# Editing an antibody against a bacterial DUF2188 protein

We start with an antibody Fv that sits across a strand and a neighbouring helix of its target, a bacterial DUF2188 domain-containing protein. Every structure and every change in binding here comes from prediction, not experiment.

The target: MPKRVTYDVQRAKEQGGWDVVKERGSTVSHHNTKEPAIESAVRRAKQESLGEVRIKGLDGKIQDERTYGKDPYPPKG

The starting design: VH: QVHLVQSGAEVKKPGASVKVSCKASGYTLALSPMHWVRQAPGQRLEWMGWIGGYFGSTRYSQKFQDRVTITRDTSASTAYMELSSLRSEDTAVYYCALNGEETDSSGLNIWGQGTMVTVSS VL: DIVMTQSPDSLAVSLGERATINCKSSQNLFDDHNGKDYLAWYQQKPGQPPKLLFYWASTRASGVPDRFSGSGSGTDFTLTISSLQAEDVAVYYCHQYEYTPLTFGGGTKVEIK

The predicted pose of the binder on its target:
């Protein structure tokens, strides 16, 4: 079963800019603006067998998301 | 400054569909979610759903989930809300709205002018 | 769904006097993770879209006059107009944006007495 790997695009509160963060993990890249951060997250997620990008607002709530790859057991409802 | 310009008023019969457009100028749709909110005459505002600014993921109010479709055309900086199987109680002003500031996640500070949809036999 | 209850439904206030609008939420709107109440206030005049007055319960939006203030936390919130002006005649809505579906209060119509 492929394990879902999630990349969060979120505000870097201390330094400014936007971080790509592997879920519950470390920052894997940092960008001055949001769109390059999203592009980095997408490239990384596409390299996973089941990758996900979540775009978070300044408050940490998810504003957008996309999954790459095929989930053999999609969540019900 | 971001401006949202909506399509013009519509008169529809029960059972028809309506598709309202919302064009953003001075800002791309790429980043902030676009919300759709309606208001029947004399009634409170009612949230219908939103579409993510980059990927276009959608979330709908359960009340409308069977009948509403929110889409976008990023190349035209335009979002759309389509409501099907119209009933007389769908008569309302329909608004698009978003938060136009990425540095402060706050309420909906940019609103379209509203689109009156009248459903009558 | 979170029910937003406003009181009063309508309110008549003399020019220069204080107007007070209350809003209650059926659930706690305070988010422990960011320390904010997800409560907004909107002003709406006839034929116009809503105008944002406050977000995070008490943070003033750009261009909102100082006579307006927002207060409260958790489930109980207040919008106050310290000295009512003629241009403040409108309907005022509270709005929660923490949980989907996002919901609005029933509105409070403010008129000049």
């Amino acid at each position: 079963m492929p394990k879902r790997v999630t990349y969060d695009v979120q505000r870097a509160k201390e330094q400014g800019g936007w971080d790509v963060v592997k879920e519950r993990g470390s920052t894997v890249s940092h960008h001055n603006t949001k769109e390059p951060a999203i592009e980095s997250a997408v490239r990384r997620a596409k390299q996973e067998s089941l990758g996900e990008v979540r775009i978070k607002g300044l408050d940490g709530k998810i504003q957008d998301e996309r999954t790459y790859g095929k989930d053999p057991y999609p969540p019900k409802g | 400054q971001v401006h949202l310009v909506q399509s013009g008023a519509e008169v529809k019969k029960p059972g028809a569909s309506v598709k309202v457009s919302c064009k953003a100028s001075g800002y791309t749709l790429a980043l902030s979610p676009m919300h759709w909110v309606r208001q029947a005459p004399g009634q409170r505002l009612e949230w219908m759903g939103w579409i993510g600014g980059y990927f276009g993921s959608t979330r709908y109010s359960q009340k409308f989930q069977d009948r509403v479709t929110i889409t976008r055309d990023t190349s035209a900086s335009t979002a759309y809300m389509e409501l099907s199987s119209l009933r007389s109680e769908d008569t309302a002003v329909y608004y698009c709205a978003l938060n136009g500031e990425e540095t402060d996640s706050s309420g909906l500070n940019i609103w379209g002018q509203g689109t009156m949809v009248t459903v009558s036999s | 769904d979170i029910v937003m209850t406003q009181s009063p439904d309508s309110l008549a206030v003399s020019l220069g006097e204080r107007a007070t609008i209350n809003c209650k939420s059926s659930q706690n709107l305070f988010d422990d993770h960011n320390g904010k109440d997800y409560l907004a206030w909107y002003q709406q005049k006839p034929g116009q879209p809503p105008k944002l007055l406050f977000y995070w319960a008490s943070t003033r939006a750009s261009g909102v006059p100082d006579r307006f203030s927002g207060s409260g936390s958790g489930t109980d919130f207040t919008l106050t107009i310290s000295s009512l002006q003629a241009e403040d005649v409108a309907v005022y809505y509270c709005h929660q944006y923490e949980y989907t579906p996002l919901t609005f209060g029933g509105g409070t119509k403010v008129e000049i007495k």

Numbering is sequential along each chain, and antibody residues are labelled VH or VL. In CDR-H2, the backbone of VH G53, Y54, F55 and S57 hydrogen-bonds to target D64, while VH F55 lies among target I38, V42, V53 and I55. VL Y38 meets a target loop at D59 and K61. Each step edits the best design so far, which we call the template.

## Step 1: VH T103G, VL N34S and VL E98R

With VH T103G, VL N34S and VL E98R, predicted affinity decreases. All three original residues only graze the target. VL R98 gains a backbone hydrogen bond to target K61, but it puts a positive charge near that lysine, which may be unfavorable. VH Y54 also loses contact with target E35.

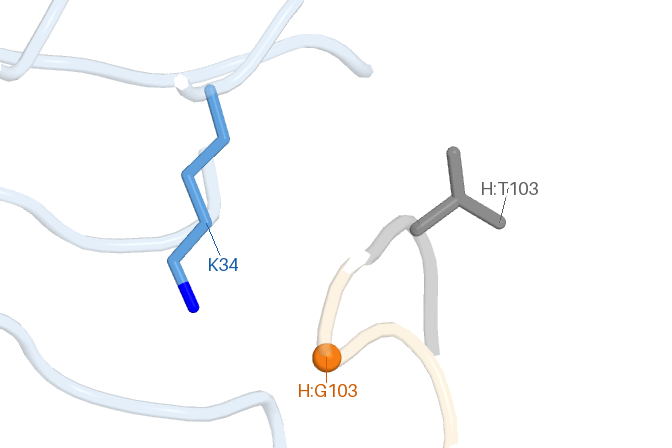
VH T103G near target K34, with the old binder laid onto the new pose, the old residue gray, the new orange and the target blue. Here and below, any dashes link polar atoms that lie close in one sampled model; the text counts only contacts that most of the models share.

## Step 2: VH G53L and VL D31Y

Pairing VH G53L with VL D31Y decreases predicted affinity. The tyrosine rests against target K61, but VH position 53 loses its backbone hydrogen bond to target D64, perhaps because leucine cannot follow glycine's conformation. VH R72 also comes near the like-charged target R66.

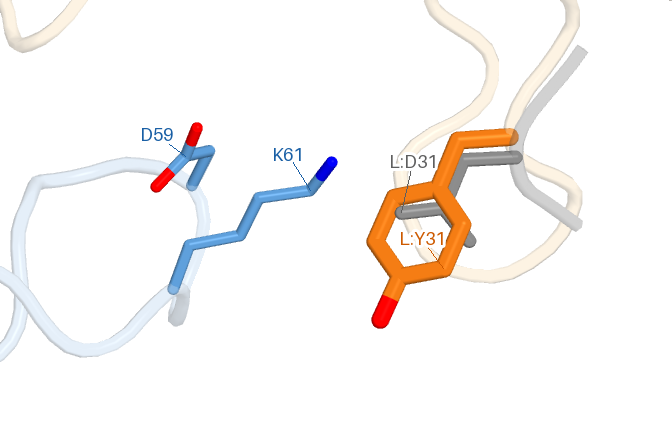
VL D31Y beside target D59 and K61.

## Step 3: VH L31Y, F55L and G56S

VH L31Y, F55L and G56S bring a large decrease in predicted affinity. In the template, VH L31 leans on target K34, and VH F55 covers the hydrophobic patch between helix and strands. Leucine may cover it less fully, but the variant has no reliable placement to inspect.

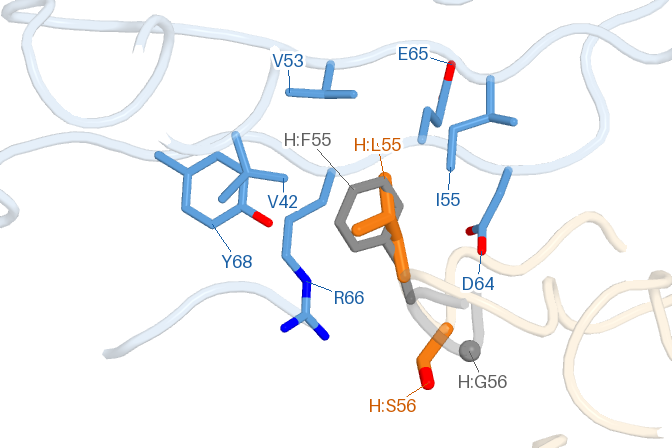
VH F55L and G56S with target V42, V53, I55 and D64.

## Step 4: VH P33T, W50L and S57N

Under VH P33T, W50L and S57N, predicted affinity decreases sharply. The proline contacts target Q63, the tryptophan brushes target I62, and the serine hydrogen-bonds to target D64 and E65. Asparagine may be too long for those bonds, though the new arrangement is uncertain.

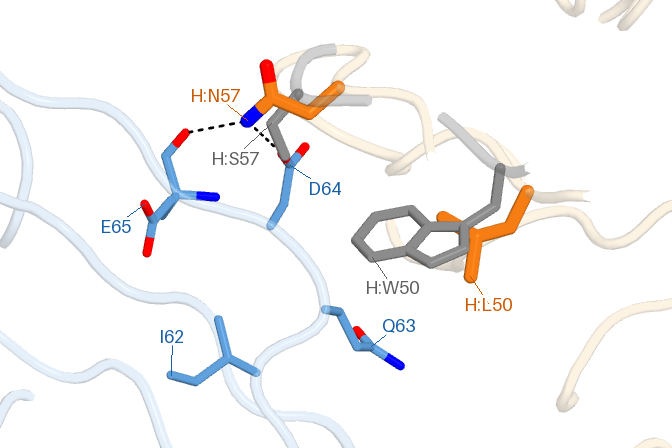
VH S57N and W50L along target I62 through E65.

## Step 5: VH F55I and E102R

Predicted affinity decreases greatly with VH F55I and E102R. A branched side chain replaces the ring on the hydrophobic patch, and a positive charge replaces a negative one near target K34. Either could explain why the antibody no longer settles convincingly.

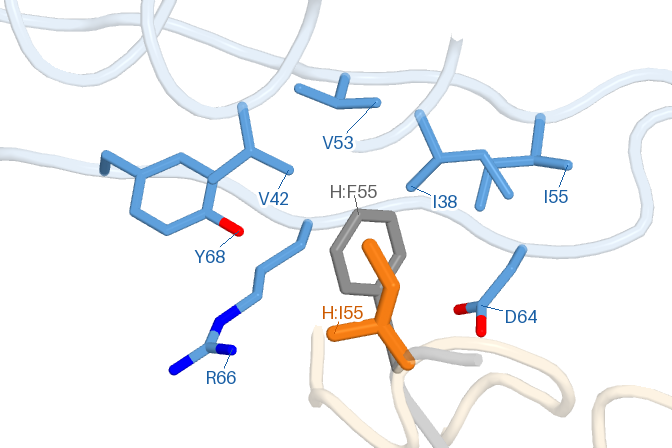
VH F55I among target I38, V42, V53 and I55.

## Step 6: VH Y54F and G56P

Next come VH Y54F and G56P, and predicted affinity decreases steeply. The ring that lies against target E35, I38 and I55 loses only its hydroxyl. Proline, however, restricts the loop that bonds to target D64. That makes it a plausible cause, but no dependable structure confirms this.

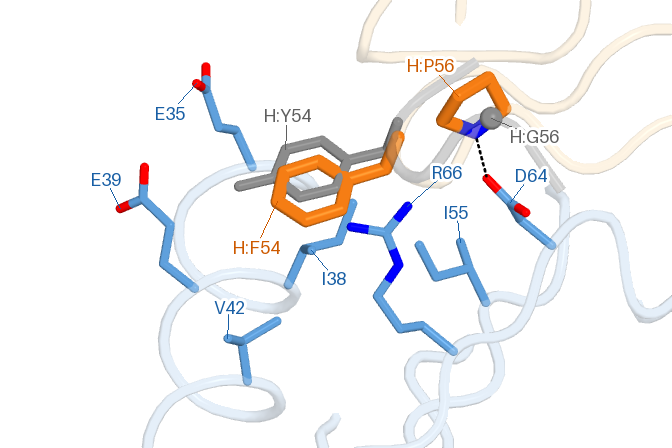
VH Y54F and G56P near target E35, I38, I55 and D64.

## Step 7: VH G52L, VL D31M and VL Y38L

Combining VH G52L, VL D31M and VL Y38L gives a large decrease in predicted affinity. VH G52 lies by target Q63 and D64, where leucine may not fit. The VL edits remove an acid near target K61 and a hydroxyl near target D59. With the pose unresolved, we cannot separate these effects.

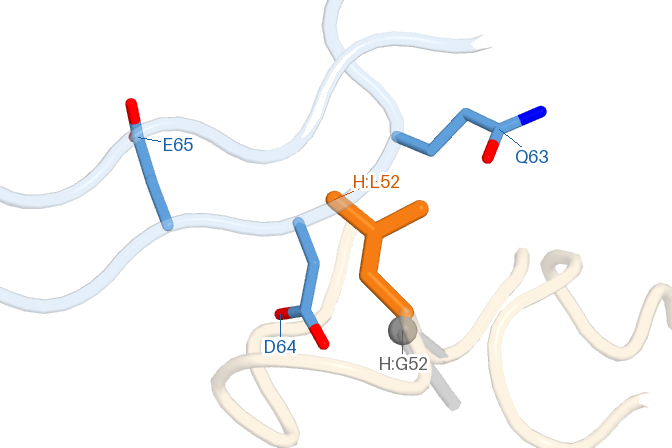
VH G52L by target Q63, D64 and E65, with the variant laid onto the template's pose.

## Step 8: VH G53M, Y54W and S57Y

VH G53M, Y54W and S57Y together decrease predicted affinity. Tryptophan keeps the contacts of the ring it replaces. VH Y57 keeps its backbone bond but lacks serine's side-chain bonds to target D64 and E65. And again, replacing VH G53 costs that position its bond to target D64.

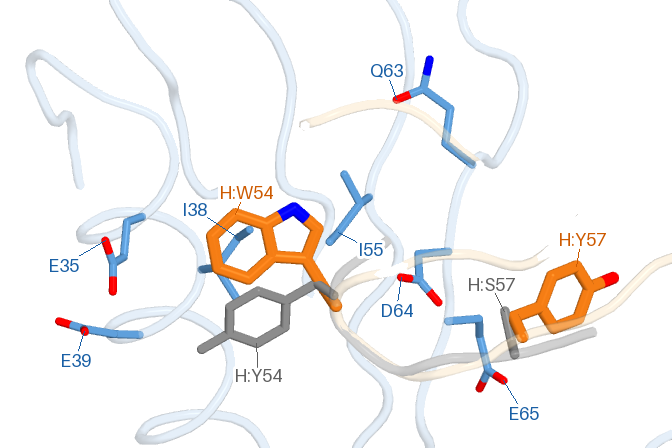
VH Y54W and S57Y with target E35, I38, I55, D64 and E65.

## Step 9: VH Y54R and VL N34D

After VH Y54R and VL N34D, predicted affinity decreases markedly. Arginine brings charge to where a ring meets target I38 and I55, and aspartate puts an acid near target D59. Both look chemically mismatched, although the variant's contacts cannot be determined.

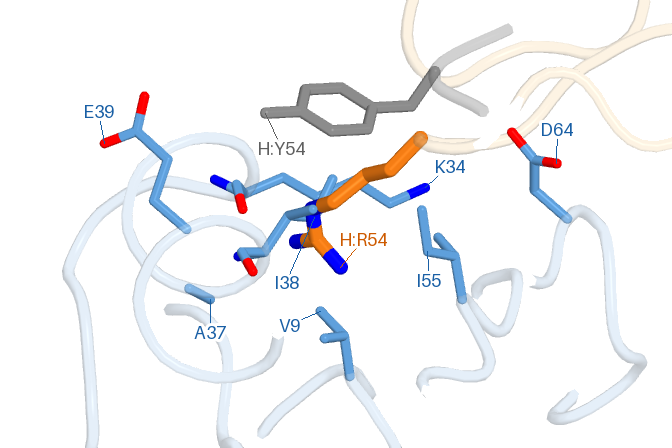
VH Y54R near target K34, I38 and I55, with the variant laid onto the template's pose.

## Step 10: VH E101D, VL Y38L and VL Y97S

With VH E101D, VL Y38L and VL Y97S, predicted affinity increases. VL L38 gives up tyrosine's hydrogen bond to target D59 but stays against D59 and K61. VL S97 just reaches target K61, and VH position 101 has no lasting contact in either form.

Nearby, VL D31 gains a salt bridge to target K61, and VL N34 settles against target D59. Removing two bulky rings may let CDR-L1 fit more closely. All three edits enter the template.

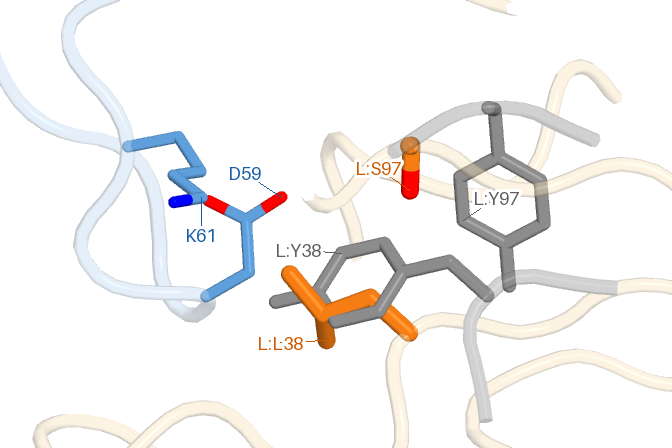
VL Y38L and Y97S beside target D59 and K61.

## Step 11: VH F55V and S105I

A large decrease in predicted affinity follows VH F55V and S105I. Valine probably cannot reach across target V42, V53 and I55 as phenylalanine does, while isoleucine adds bulk near target L58 and D59. No trustworthy complex emerges.

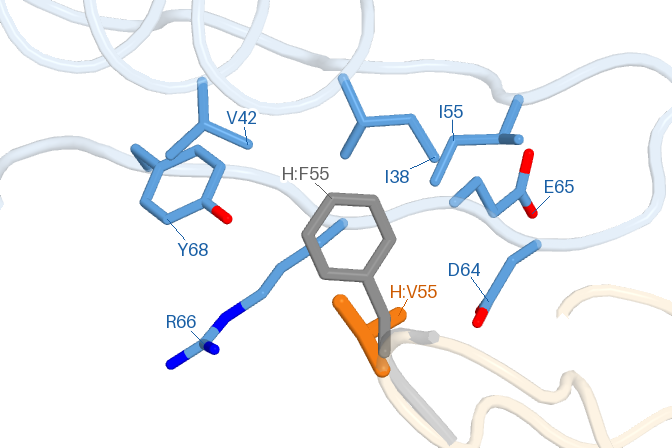
VH F55V with target I38, V42, I55 and R66.

## Step 12: VH F55L, VH S105K and VL H33R

VH F55L, VH S105K and VL H33R decrease predicted affinity substantially. The aromatic ring is gone again, a long lysine replaces the serine near target L58, and arginine replaces a histidine whose backbone bonds to target K13. Repulsion there is possible, but the placement is too uncertain to tell.

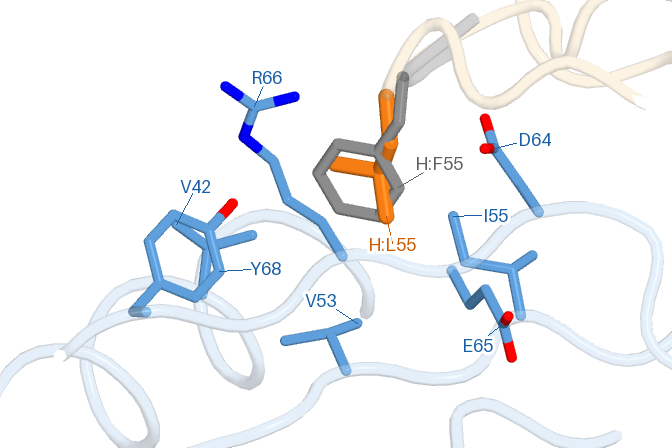
VH F55L among target V42, V53, I55 and R66.

## Step 13: VH F55Q and T103Y

For VH F55Q and T103Y, the decrease in predicted affinity is large. Polar glutamine seems a poor partner for the hydrophobic patch, and tyrosine may crowd target L58, where the threonine rests. The new contacts remain unresolved.

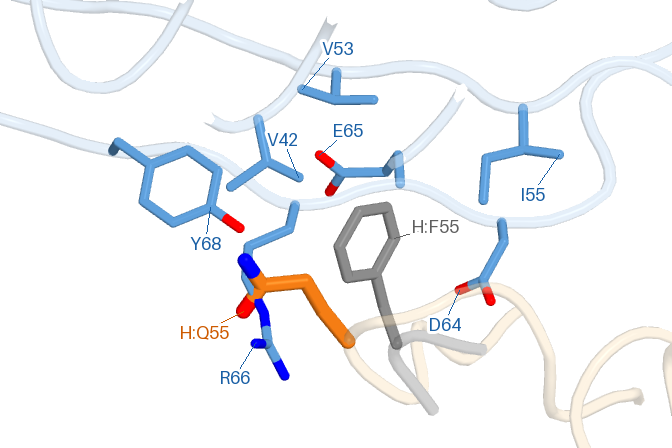
VH F55Q by target V42, V53 and I55, with the variant laid onto the template's pose.

## Step 14: VL N34S and K36L

Predicted affinity increases with VL N34S and K36L, both in CDR-L1. Serine preserves the contact with target D59, and leucine now lies against D59 too, whereas lysine has no stable partner. That added packing may be the benefit, though neither edit is tested alone. The template takes both.

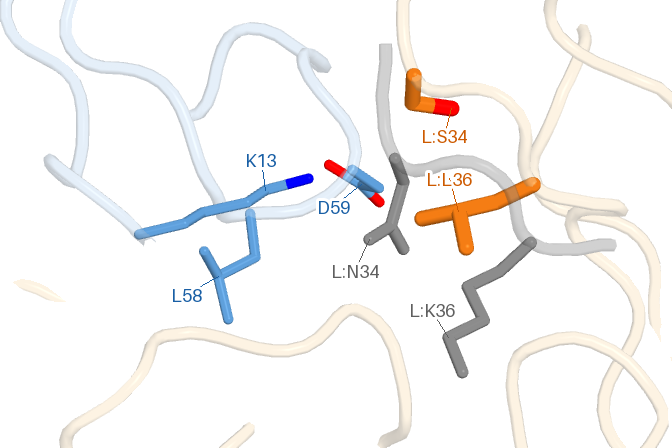
VL N34S and K36L near target K13, L58 and D59.

## Step 15: VH F55D, VH S57N and VL L38R

Given VH F55D, VH S57N and VL L38R, predicted affinity decreases sharply. Burying aspartate in the hydrophobic patch would probably be costly. The other edits replace the serine bonded to target D64 and E65 and the leucine against target D59 and K61. The variant finds no clear binding position.

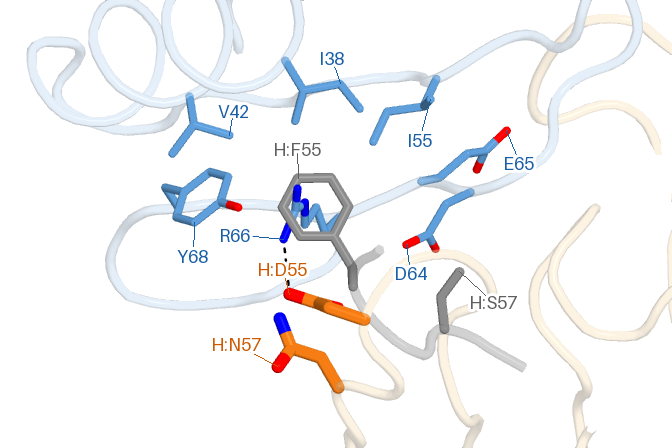
VH F55D and S57N with target I38, V42, I55, D64 and E65.

## Step 16: VH S32G and P33Q

VH S32G and P33Q, in CDR-H1, increase predicted affinity. Glutamine keeps proline's contact with target Q63 and adds a hydrogen bond to its backbone. Glycine stays out of steady contact but may help the loop adjust.

Other contacts shift too. VH L31 now bonds through its backbone to target K34 and rests on target E35, which VH Y54 leaves. VH D104 moves its salt bridge from target K34 to R11. Both edits are kept.

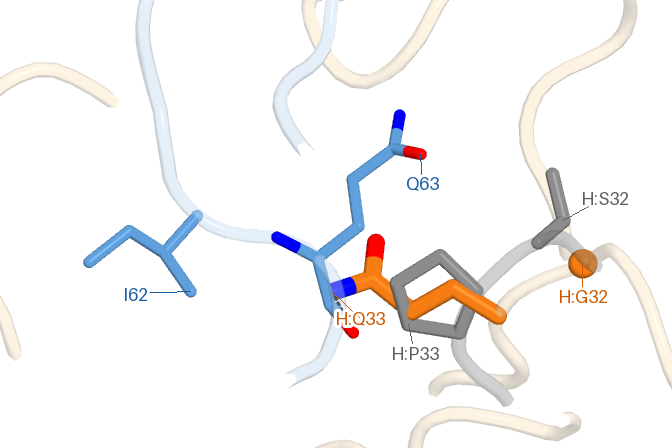
VH P33Q and S32G beside target I62 and Q63.

## The design with its accumulated edits

The best design carries VH S32G, P33Q and E101D with VL N34S, K36L, Y38L and Y97S. Its predicted affinity is far above the starting design's, and its interface is modelled with confidence.

Its sequence: VH: QVHLVQSGAEVKKPGASVKVSCKASGYTLALGQMHWVRQAPGQRLEWMGWIGGYFGSTRYSQKFQDRVTITRDTSASTAYMELSSLRSEDTAVYYCALNGDETDSSGLNIWGQGTMVTVSS VL: DIVMTQSPDSLAVSLGERATINCKSSQNLFDDHSGLDLLAWYQQKPGQPPKLLFYWASTRASGVPDRFSGSGSGTDFTLTISSLQAEDVAVYYCHQSEYTPLTFGGGTKVEIK

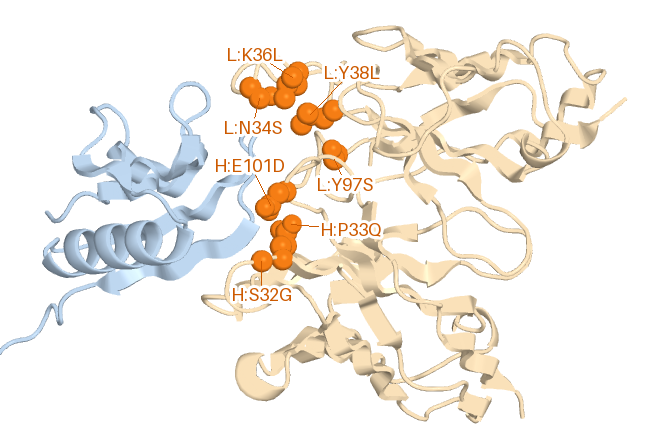
The whole final complex, with the target pale blue, the antibody pale orange and side chains that differ from the start as orange spheres.

## What this target wants

The predictions favor an intact CDR-H2. That means phenylalanine at VH 55 for the hydrophobic patch, an aromatic ring at VH 54 against target I38, and a small hydroxyl at VH 57 for target D64 and E65. They also favor keeping glycine at VH 52, 53 and 56. Every variant that replaces VH F55 has much lower predicted affinity, although each carries other edits too.

The predicted gains come around this core. The favored design offers a hydrogen-bonding glutamine at VH 33 to target Q63, and pairs VH R59 with target E65 and VH D104 with target R11. At the target's D59 to K61 loop, it uses serine at VL 34 and leucine at VL 38 for close contact, with acids at VL 31 and 98 for the lysine.

The predictions argue against bulk or proline at the CDR-H2 glycines, smaller or polar replacements on the hydrophobic patch, and like charges facing each other across the interface.